Side-chain swaps in a minibinder against S-adenosylmethionine decarboxylase proenzyme

The starting design was an 80-residue minibinder that laid its second and third helices across the beta strands of S-adenosylmethionine decarboxylase proenzyme from Thermoprotei. All structures and effects on binding were computed, and none was measured.

Target sequence: MQEARAKLGSIPVVGKHYYGEAYGIDSGLLSNEDLLKHIVIAAARRANMHVVEVNSWRFKGGDKEGVSVIALVLESHIAVHTWPAYGYATIDVYTCGEHSDPLSAFRYIISQLRPKRYTINYSDRSYKYPL

Starting binder sequence: SSLKEEGEKLVKEFIEKVKKNGNLDDPFVMMQLQHELMDQAMALLHKYAAENGPPSRKEMREFMEVLAKALRELKKLKDS

Backbone model:
């Protein structure tokens, strides 16, 4: 039995996840930690998300170089992970806030990465009342 | 327990597990660990919300600050 039912009339718990893979991206862009960090910050703001902290890492290791950017926001997070040697990146935009627009954040990131092709997937993990 | 306290427990257990892992030499292992931490954190958040209703903005900020500390700790482990 879900105790959350005692809070009937409250705003539904939102759990929207847009995610995908992007291919054919310029390797110089995918290696640029500072630029990728700024892209993710701008995506968060475009989506009406409130940044708490952005963590980024640049991994160097011959063939295994890459960048990770994770923006923690009040609404949840945005993550971009890159594999410059493959022209490849993964994108995750997750929100628990009804006010935010995770699709617009995802689309913005795509517009900045300029991949030759990409996928976009959606998972709705919002709380659902039992039938 | 509060969302902050549950987050602190999750992070503590996660970091302890990572410290026992000898594979931090693989650069892509850290990317997988980051993804795993965020997946576990989101699962915790959704479970908490199902049991207690949506977190307040204050609760979310505190939870996100706990996660931010965890990510900084992961970076220190990688850099050491």
């Amino acid at each position: 039995m879900q105790e959350a039912r005692a809070k009937l009339g409250s705003i539904p718990v939102v759990g929207k996840h847009y995610y995908g893979e992007a291919y054919g991206i310029d390797s110089g862009l995918l290696s640029n930690e500072d630029l990728l960090k700024h892209i993710v910050i701008a995506a968060a703001r475009r989506a009406n998300m409130h940044v708490v902290e952005v963590n980024s890492w640049r991994f160097k290791g011959g063939d295994k170089e890459g960048v990770s950017v994770i923006a923690l926001v009040l609404e949840s997070h945005i993550a971009v992970h890159t594999w410059p040697a493959y022209g490849y990146a993964t994108i995750d935009v997750y929100t628990c806030g009804e006010h935010s627009d995770p699709l617009s954040a995802f689309r913005y990131i795509i517009s900045q990465l300029r991949p030759k092709r990409y996928t976009i997937n959606y998972s709705d993990r919002s709380y659902k009342y039992p039938l | 327990s509060s969302l902050k306290e549950e987050g602190e427990k999750l992070v503590k257990e996660f970091i302890e597990k990572v410290k026992k892992n000898g594979n931090l030499d693989d650069p892509f292992v850290m990317m997988q660990l980051q993804h795993e931490l965020m997946d576990q954190a989101m699962a915790l958040l959704h479970k908490y919300a199902a049991e207690n209703g949506p977190p307040s903005r204050k609760e979310m900020r505190e939870f996100m600050e706990v996660l931010a500390k965890a990510l900084r700790e992961l970076k220190k482990l990688k850099d050491s």

Along binder helix 2, Met31 rested on target Phe59 and Trp83, Gln34 on target Trp57 and Ile70, and Met38 and Met42 on target His77. From helix 3, Met64 and Leu71 both met target Leu72, while Arg72 formed a salt bridge with target Glu53. Each mutant was built from, and compared with, the best design up to that point, called the reference. Residues belong to the binder unless marked as the target's.

1. Threonine in place of Met60, with asparagine in place of Lys78, was expected to reduce affinity. Thr60 sat more firmly on target Leu74 and Asn78 still met target Phe59, but Leu45 lost target Cys96, a possible source of the penalty. The starting design remained the reference.

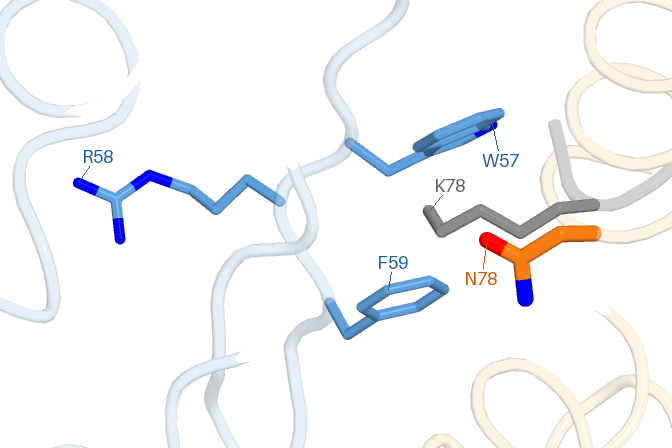
Asparagine (orange) in place of Lys78 (gray), with target Trp57, Arg58 and Phe59 (blue). Dashes in these pictures mark polar contacts in a single prediction; the text goes by what most predictions agree on, which may be fewer bonds.

2. Tyrosine in place of Met64 and lysine in place of Arg72 were expected to reduce affinity greatly, and were discarded. This mutant could not be placed reliably on the target, so its contacts were unknown. A rigid ring may have fitted poorly where methionine had lain against target Val52, Leu72 and Ser76, though the salt-bridging residue had changed too.

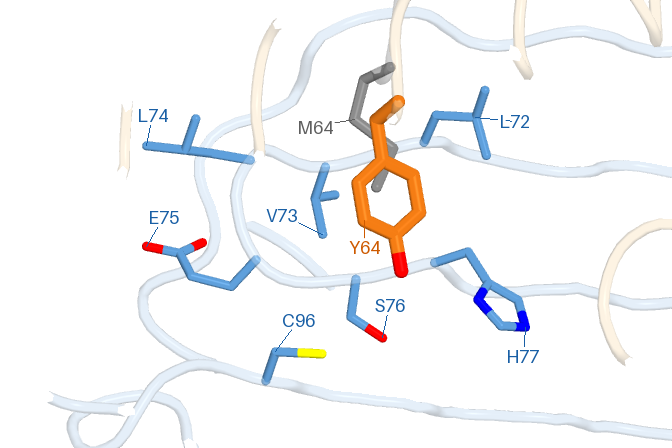
Tyrosine in place of Met64, near target Leu72, Ser76 and His77.

3. With alanine in place of Pro27 and glutamine in place of Pro54, the expectation was enhanced affinity, and this mutant became the reference. Ala27, early in helix 2, kept target Phe59 but gave up target Lys64, while loop position 54 only grazed the target before and after. These contacts did not explain the gain.

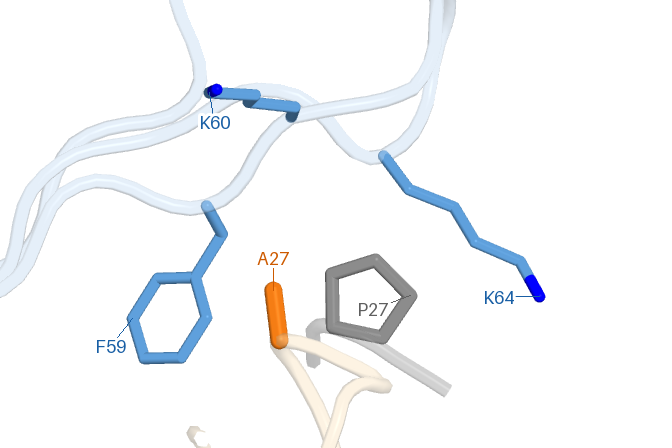
Alanine in place of Pro27, beside target Phe59, Lys60 and Lys64.

4. Leucine in place of Glu65 and serine in place of Lys78, both on helix 3, were expected to enhance affinity and were kept. Leucine settled against target Val52, which glutamate had scarcely reached. That nonpolar pairing plausibly outweighed the contacts with target Trp57 and Phe59 lost at position 78.

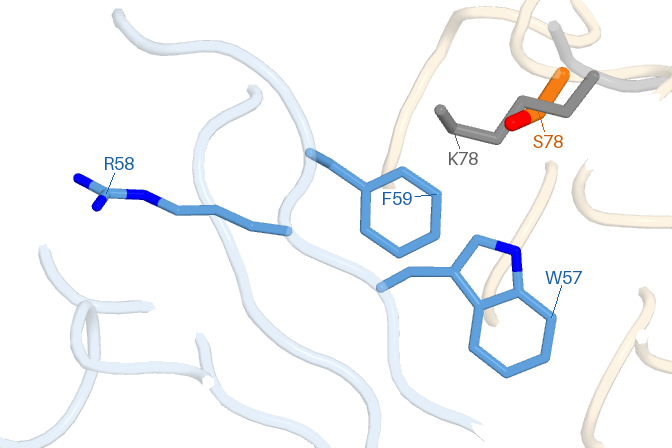
Serine in place of Lys78, with target Trp57, Arg58 and Phe59.

5. Glycine in place of Ala68, together with methionine in place of Leu74, was expected to enhance affinity, and both were carried forward. Alanine had pressed on target Glu53, whereas glycine only brushed target Glu53, Asn55 and Leu72. Neither residue at position 74 held a steady contact. Removing the methyl group may have eased the fit of helix 3, but the swaps were not tested apart.

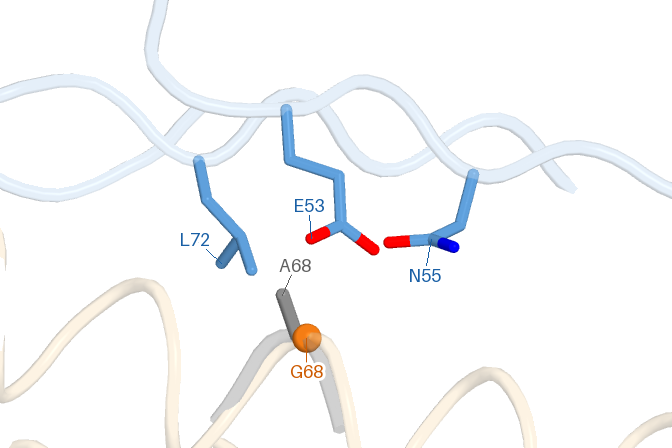
Glycine in place of Ala68, opposite target Glu53, Asn55 and Leu72.

6. This mutant had tryptophan in place of Asp26, asparagine in place of His35, isoleucine in place of Met42 and threonine in place of Met64. The set was expected to reduce affinity sharply and was dropped. Loop position 26 lost its salt bridge to target Lys64, and Thr64 fell short of target Ser76. Ile42 preserved the old contacts, and a hydrogen bond from Asn35 to target His81 apparently could not compensate.

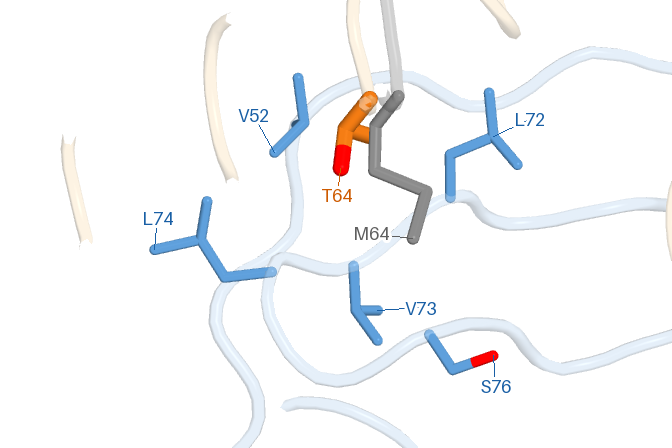
Threonine in place of Met64, near target Val52, Leu72 and Ser76.

7. Alanine in place of Met31 and arginine in place of Met64 were expected to leave affinity about the same, so the reference stood. Ala31 kept target Trp83 and traded its other neighbors for target His81. Arg64 lost target Leu72 but still reached target Val52 and Ser76, adding hydrogen bonds to the backbone of target Val73 and Leu74. Gains and losses may have cancelled.

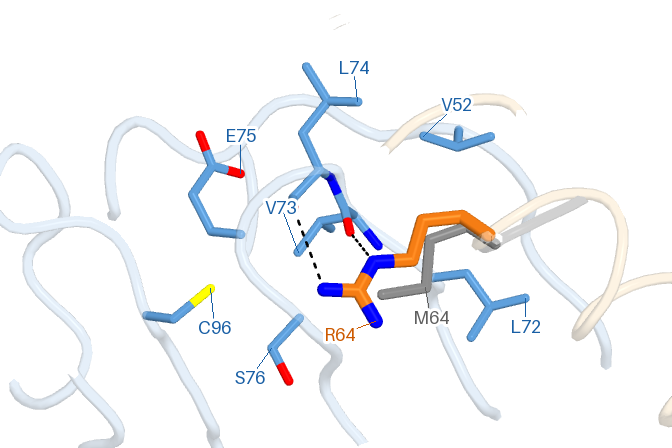
Arginine in place of Met64, with target Val52, Val73, Leu74 and Ser76.

8. Reduced affinity was expected from isoleucine in place of Ala27 and valine in place of Met64, and neither was kept. Ile27 reached target Gly66, Val67 and Trp83, but Met31 lost target Phe59 and Gly66, suggesting competition for space. The short valine also missed target Ser76.

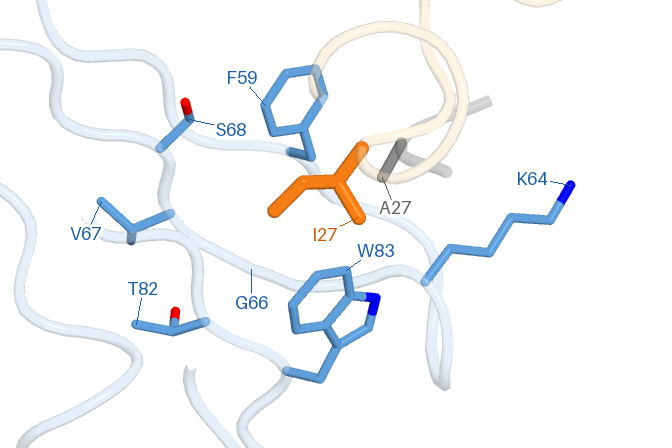
Isoleucine in place of Ala27, near target Phe59, Gly66, Val67 and Trp83.

9. Asparagine in place of Gln34 and tyrosine in place of His46, both on helix 2, were expected to reduce affinity and were set aside. One methylene shorter than glutamine, Asn34 lost both the hydrogen bond to target Ser68 and the contact with target His81. Of histidine's light contacts, Tyr46 retained only target Arg125.

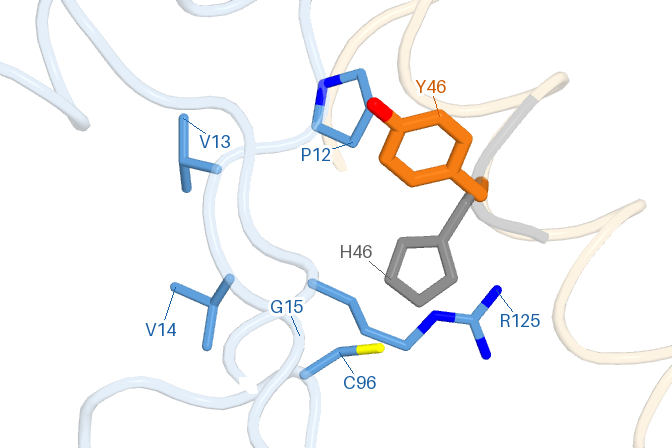
Tyrosine in place of His46, with target Val13, Cys96 and Arg125.

10. Proline in place of Ala27 and proline in place of Gln54 left expected affinity essentially unchanged, and the reference stayed. Pro27 regained target Lys64, and Pro54 lay against target Ile11 and Pro12. Since this reversed mutant 3 at no clear cost, the earlier benefit may have depended on the surrounding sequence.

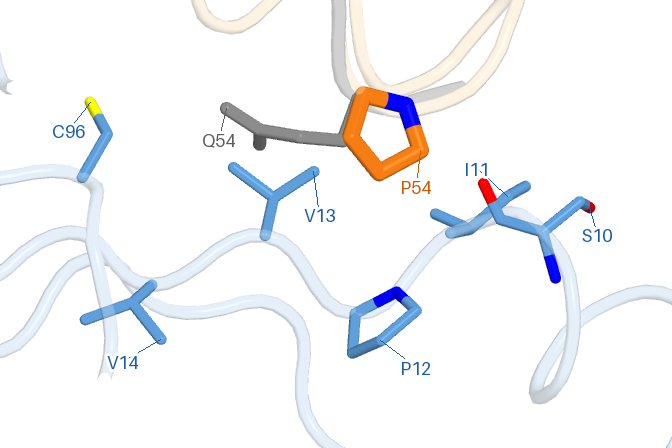
Proline in place of Gln54, beside target Ile11, Pro12 and Val13.

11. Tyrosine in place of His35, with phenylalanine in place of Arg57, was expected to make little difference to affinity and was not adopted. Tyr35 kept target His81 and added a hydrogen bond to target Thr90. Phe57 leaned on target Leu74 and His99, where arginine had made only glancing contact. Extra contacts alone did not ensure a better prediction.

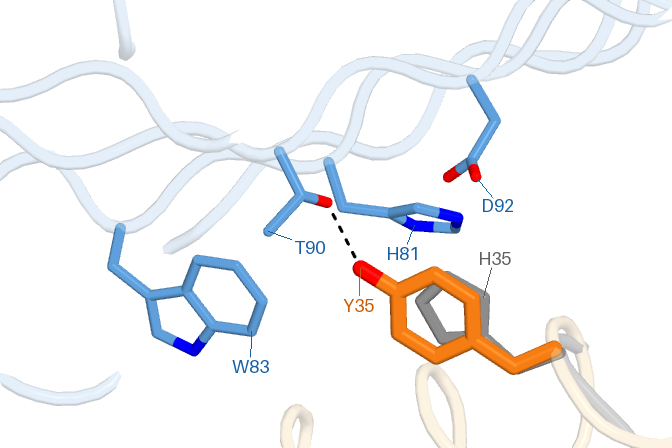
Tyrosine in place of His35, with target His81, Trp83, Thr90 and Asp92.

12. Helix 2 received isoleucine in place of Met30, alanine in place of Met31, isoleucine in place of Gln34 and aspartate in place of His35. Together they were expected to enhance affinity, giving a new reference. Ile30 added target Trp57 to its contact with target Phe59. Ile34 gave up the hydrogen bond to target Ser68 but offered a nonpolar surface to target Trp57, Ile70 and His81. The smaller Ala31 rested on target His81 and Trp83, and Asp35 hydrogen-bonded to target His81, despite the like charge of target Asp92 nearby. Target Lys64 gained a salt bridge from Asp25 and a backbone hydrogen bond with Ala27. The helix may have seated better, though no single swap could be credited.

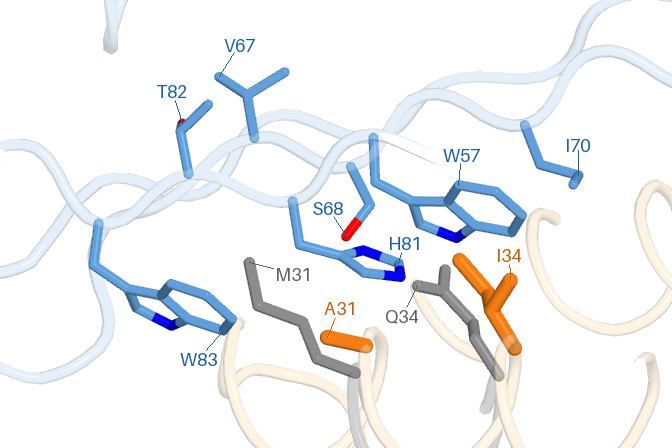
Alanine in place of Met31 and isoleucine in place of Gln34, with target Trp57, Ile70, His81 and Trp83.

13. Asparagine in place of Met64 and phenylalanine in place of Gly68 were expected to reduce affinity severely, and were rejected. Asn64 exchanged methionine's packing for a hydrogen bond to the backbone of target Val73. Phe68 met target Val52, Glu53 and Leu72, but Arg61 lost target Leu74 and Leu65 lost target Val52, as though the ring had propped helix 3 away.

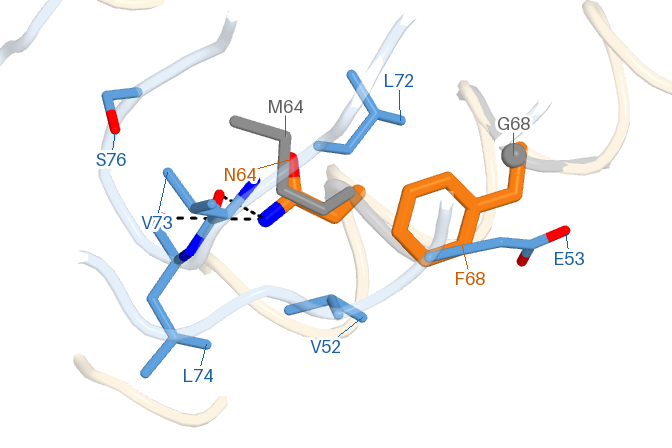
Asparagine in place of Met64 and phenylalanine in place of Gly68, near target Val52, Glu53, Leu72 and Val73.

14. With lysine in place of Met60 and phenylalanine in place of Leu71, affinity was expected to be reduced, so the reference held. Position 60 still only skimmed target Leu74, and Phe71 kept leucine's partners, target Asn55, Trp57, Ile70 and Leu72. Met38 lost target Ile70, and the salt bridge to target Lys64 passed from Asp25 to Asp26, perhaps because the larger ring shifted the binder.

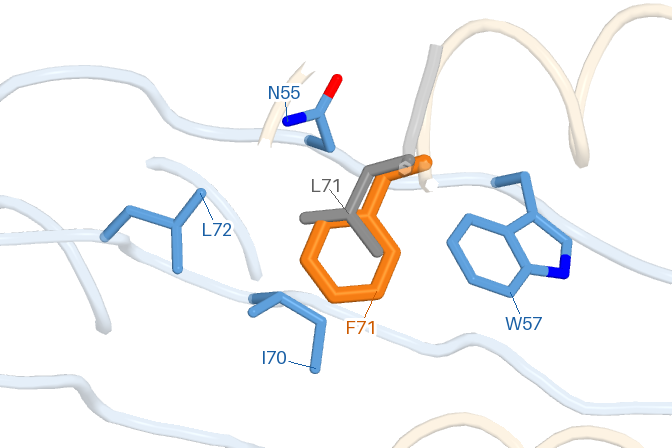
Phenylalanine in place of Leu71, with target Asn55, Trp57, Ile70 and Leu72.

15. Threonine in place of Ile30, valine in place of Ile34, arginine in place of Gly53 and aspartate in place of Gly68 were expected to reduce affinity greatly. None was retained. Thr30 lost target Trp57, Val34 kept the same partners, and Arg53 found no lasting contact from its loop. Asp68 hydrogen-bonded to target Asn55 but brought a negative charge beside target Glu53, a likely source of repulsion.

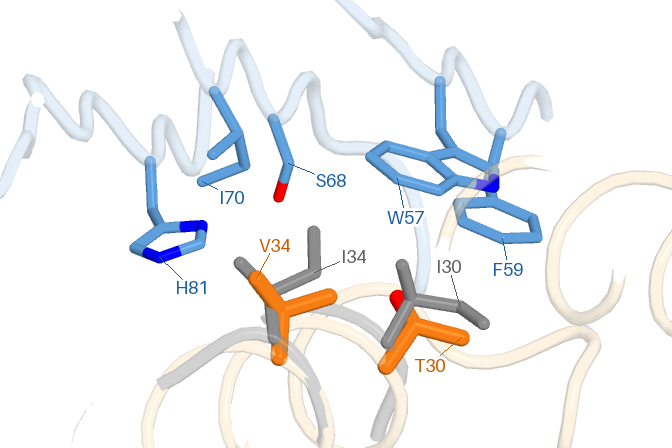
Valine in place of Ile34 and threonine in place of Ile30, near target Trp57, Phe59, Ile70 and His81.

16. Little change in affinity was expected from histidine in place of Phe28 and histidine in place of Glu51, and the reference was kept. Phe28 had rested on target Trp83 and Tyr86, whereas His28 merely brushed the tryptophan. Position 51 made no steady contact either way. The packing of Phe28 therefore seemed dispensable.

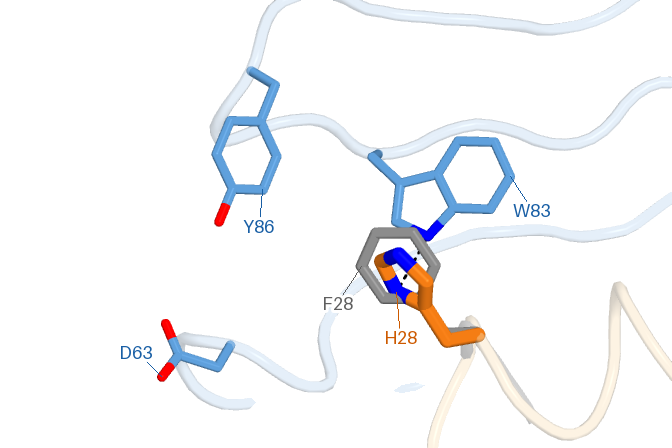
Histidine in place of Phe28, beside target Asp63, Trp83 and Tyr86.

17. Tryptophan in place of Phe28, phenylalanine in place of His46, isoleucine in place of Met64 and leucine in place of Ser78 were expected to reduce affinity, and were not kept. Ile64 held methionine's partners, and the other three added packing. However, hydrogen bonds from His46 to target Tyr94 and from Ser78 to target Trp57 disappeared, as did the Asp25 salt bridge and the contact of Ile30 with target Trp57. These losses may have outweighed the new packing.

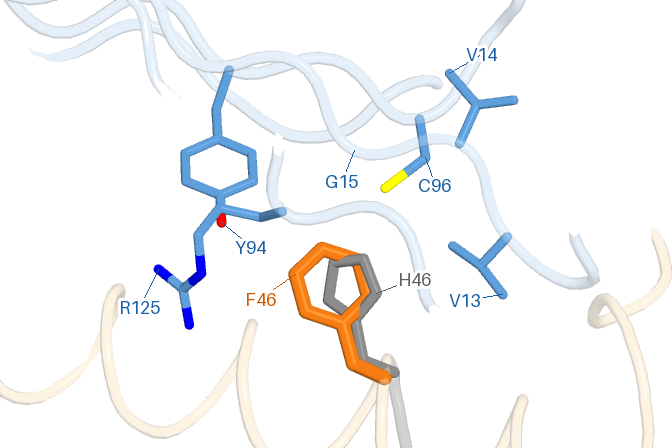
Phenylalanine in place of His46, with target Val13, Gly15, Tyr94, Cys96 and Arg125.

The best design overall was mutant 12, which included the swaps of mutants 3, 4 and 5 and was expected to have much greater affinity than the starting design.

Final binder sequence: SSLKEEGEKLVKEFIEKVKKNGNLDDAFVIAQLIDELMDQAMALLHKYAAENGQPSRKEMREFMLVLGKALREMKKLSDS

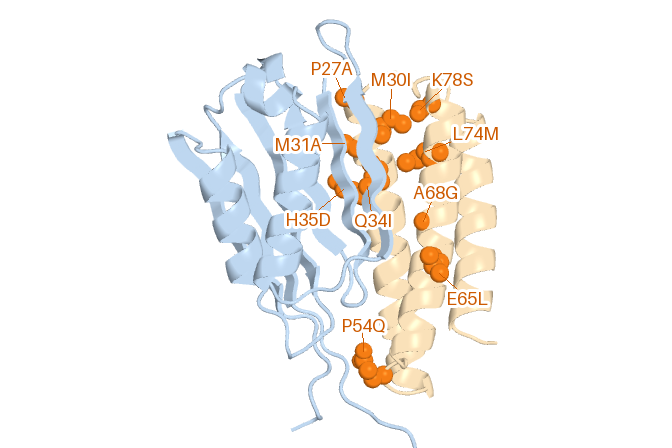
The final complex, with the target pale blue, the binder pale orange and side chains that differ from the start as orange spheres.

Overall, the predictions favored a largely nonpolar face against the target's strands. On helix 2, this meant isoleucines at 30 and 34 against target Trp57, alanines at 27 and 31, and methionines at 38 and 42 against target His77. On helix 3, it meant Leu65 on target Val52, Leu71 and Met74 on target Trp57, and a long, flexible side chain at 64 spanning target Val52 and Ser76. Arginine was the only replacement for Met64 found in a mutant with no predicted loss.

Around this face, the favored design paired Asp25 with target Lys64 and Arg72 with target Glu53, and made hydrogen bonds from Asp35, His46 and Ser78 to target His81, Tyr94 and Trp57, respectively. The predictions favored glycine at 68 over bulk or negative charge, and went against short, beta-branched or aromatic residues at 64 and phenylalanine at 71. Because every mutant combined swaps, each of these preferences remained an inference.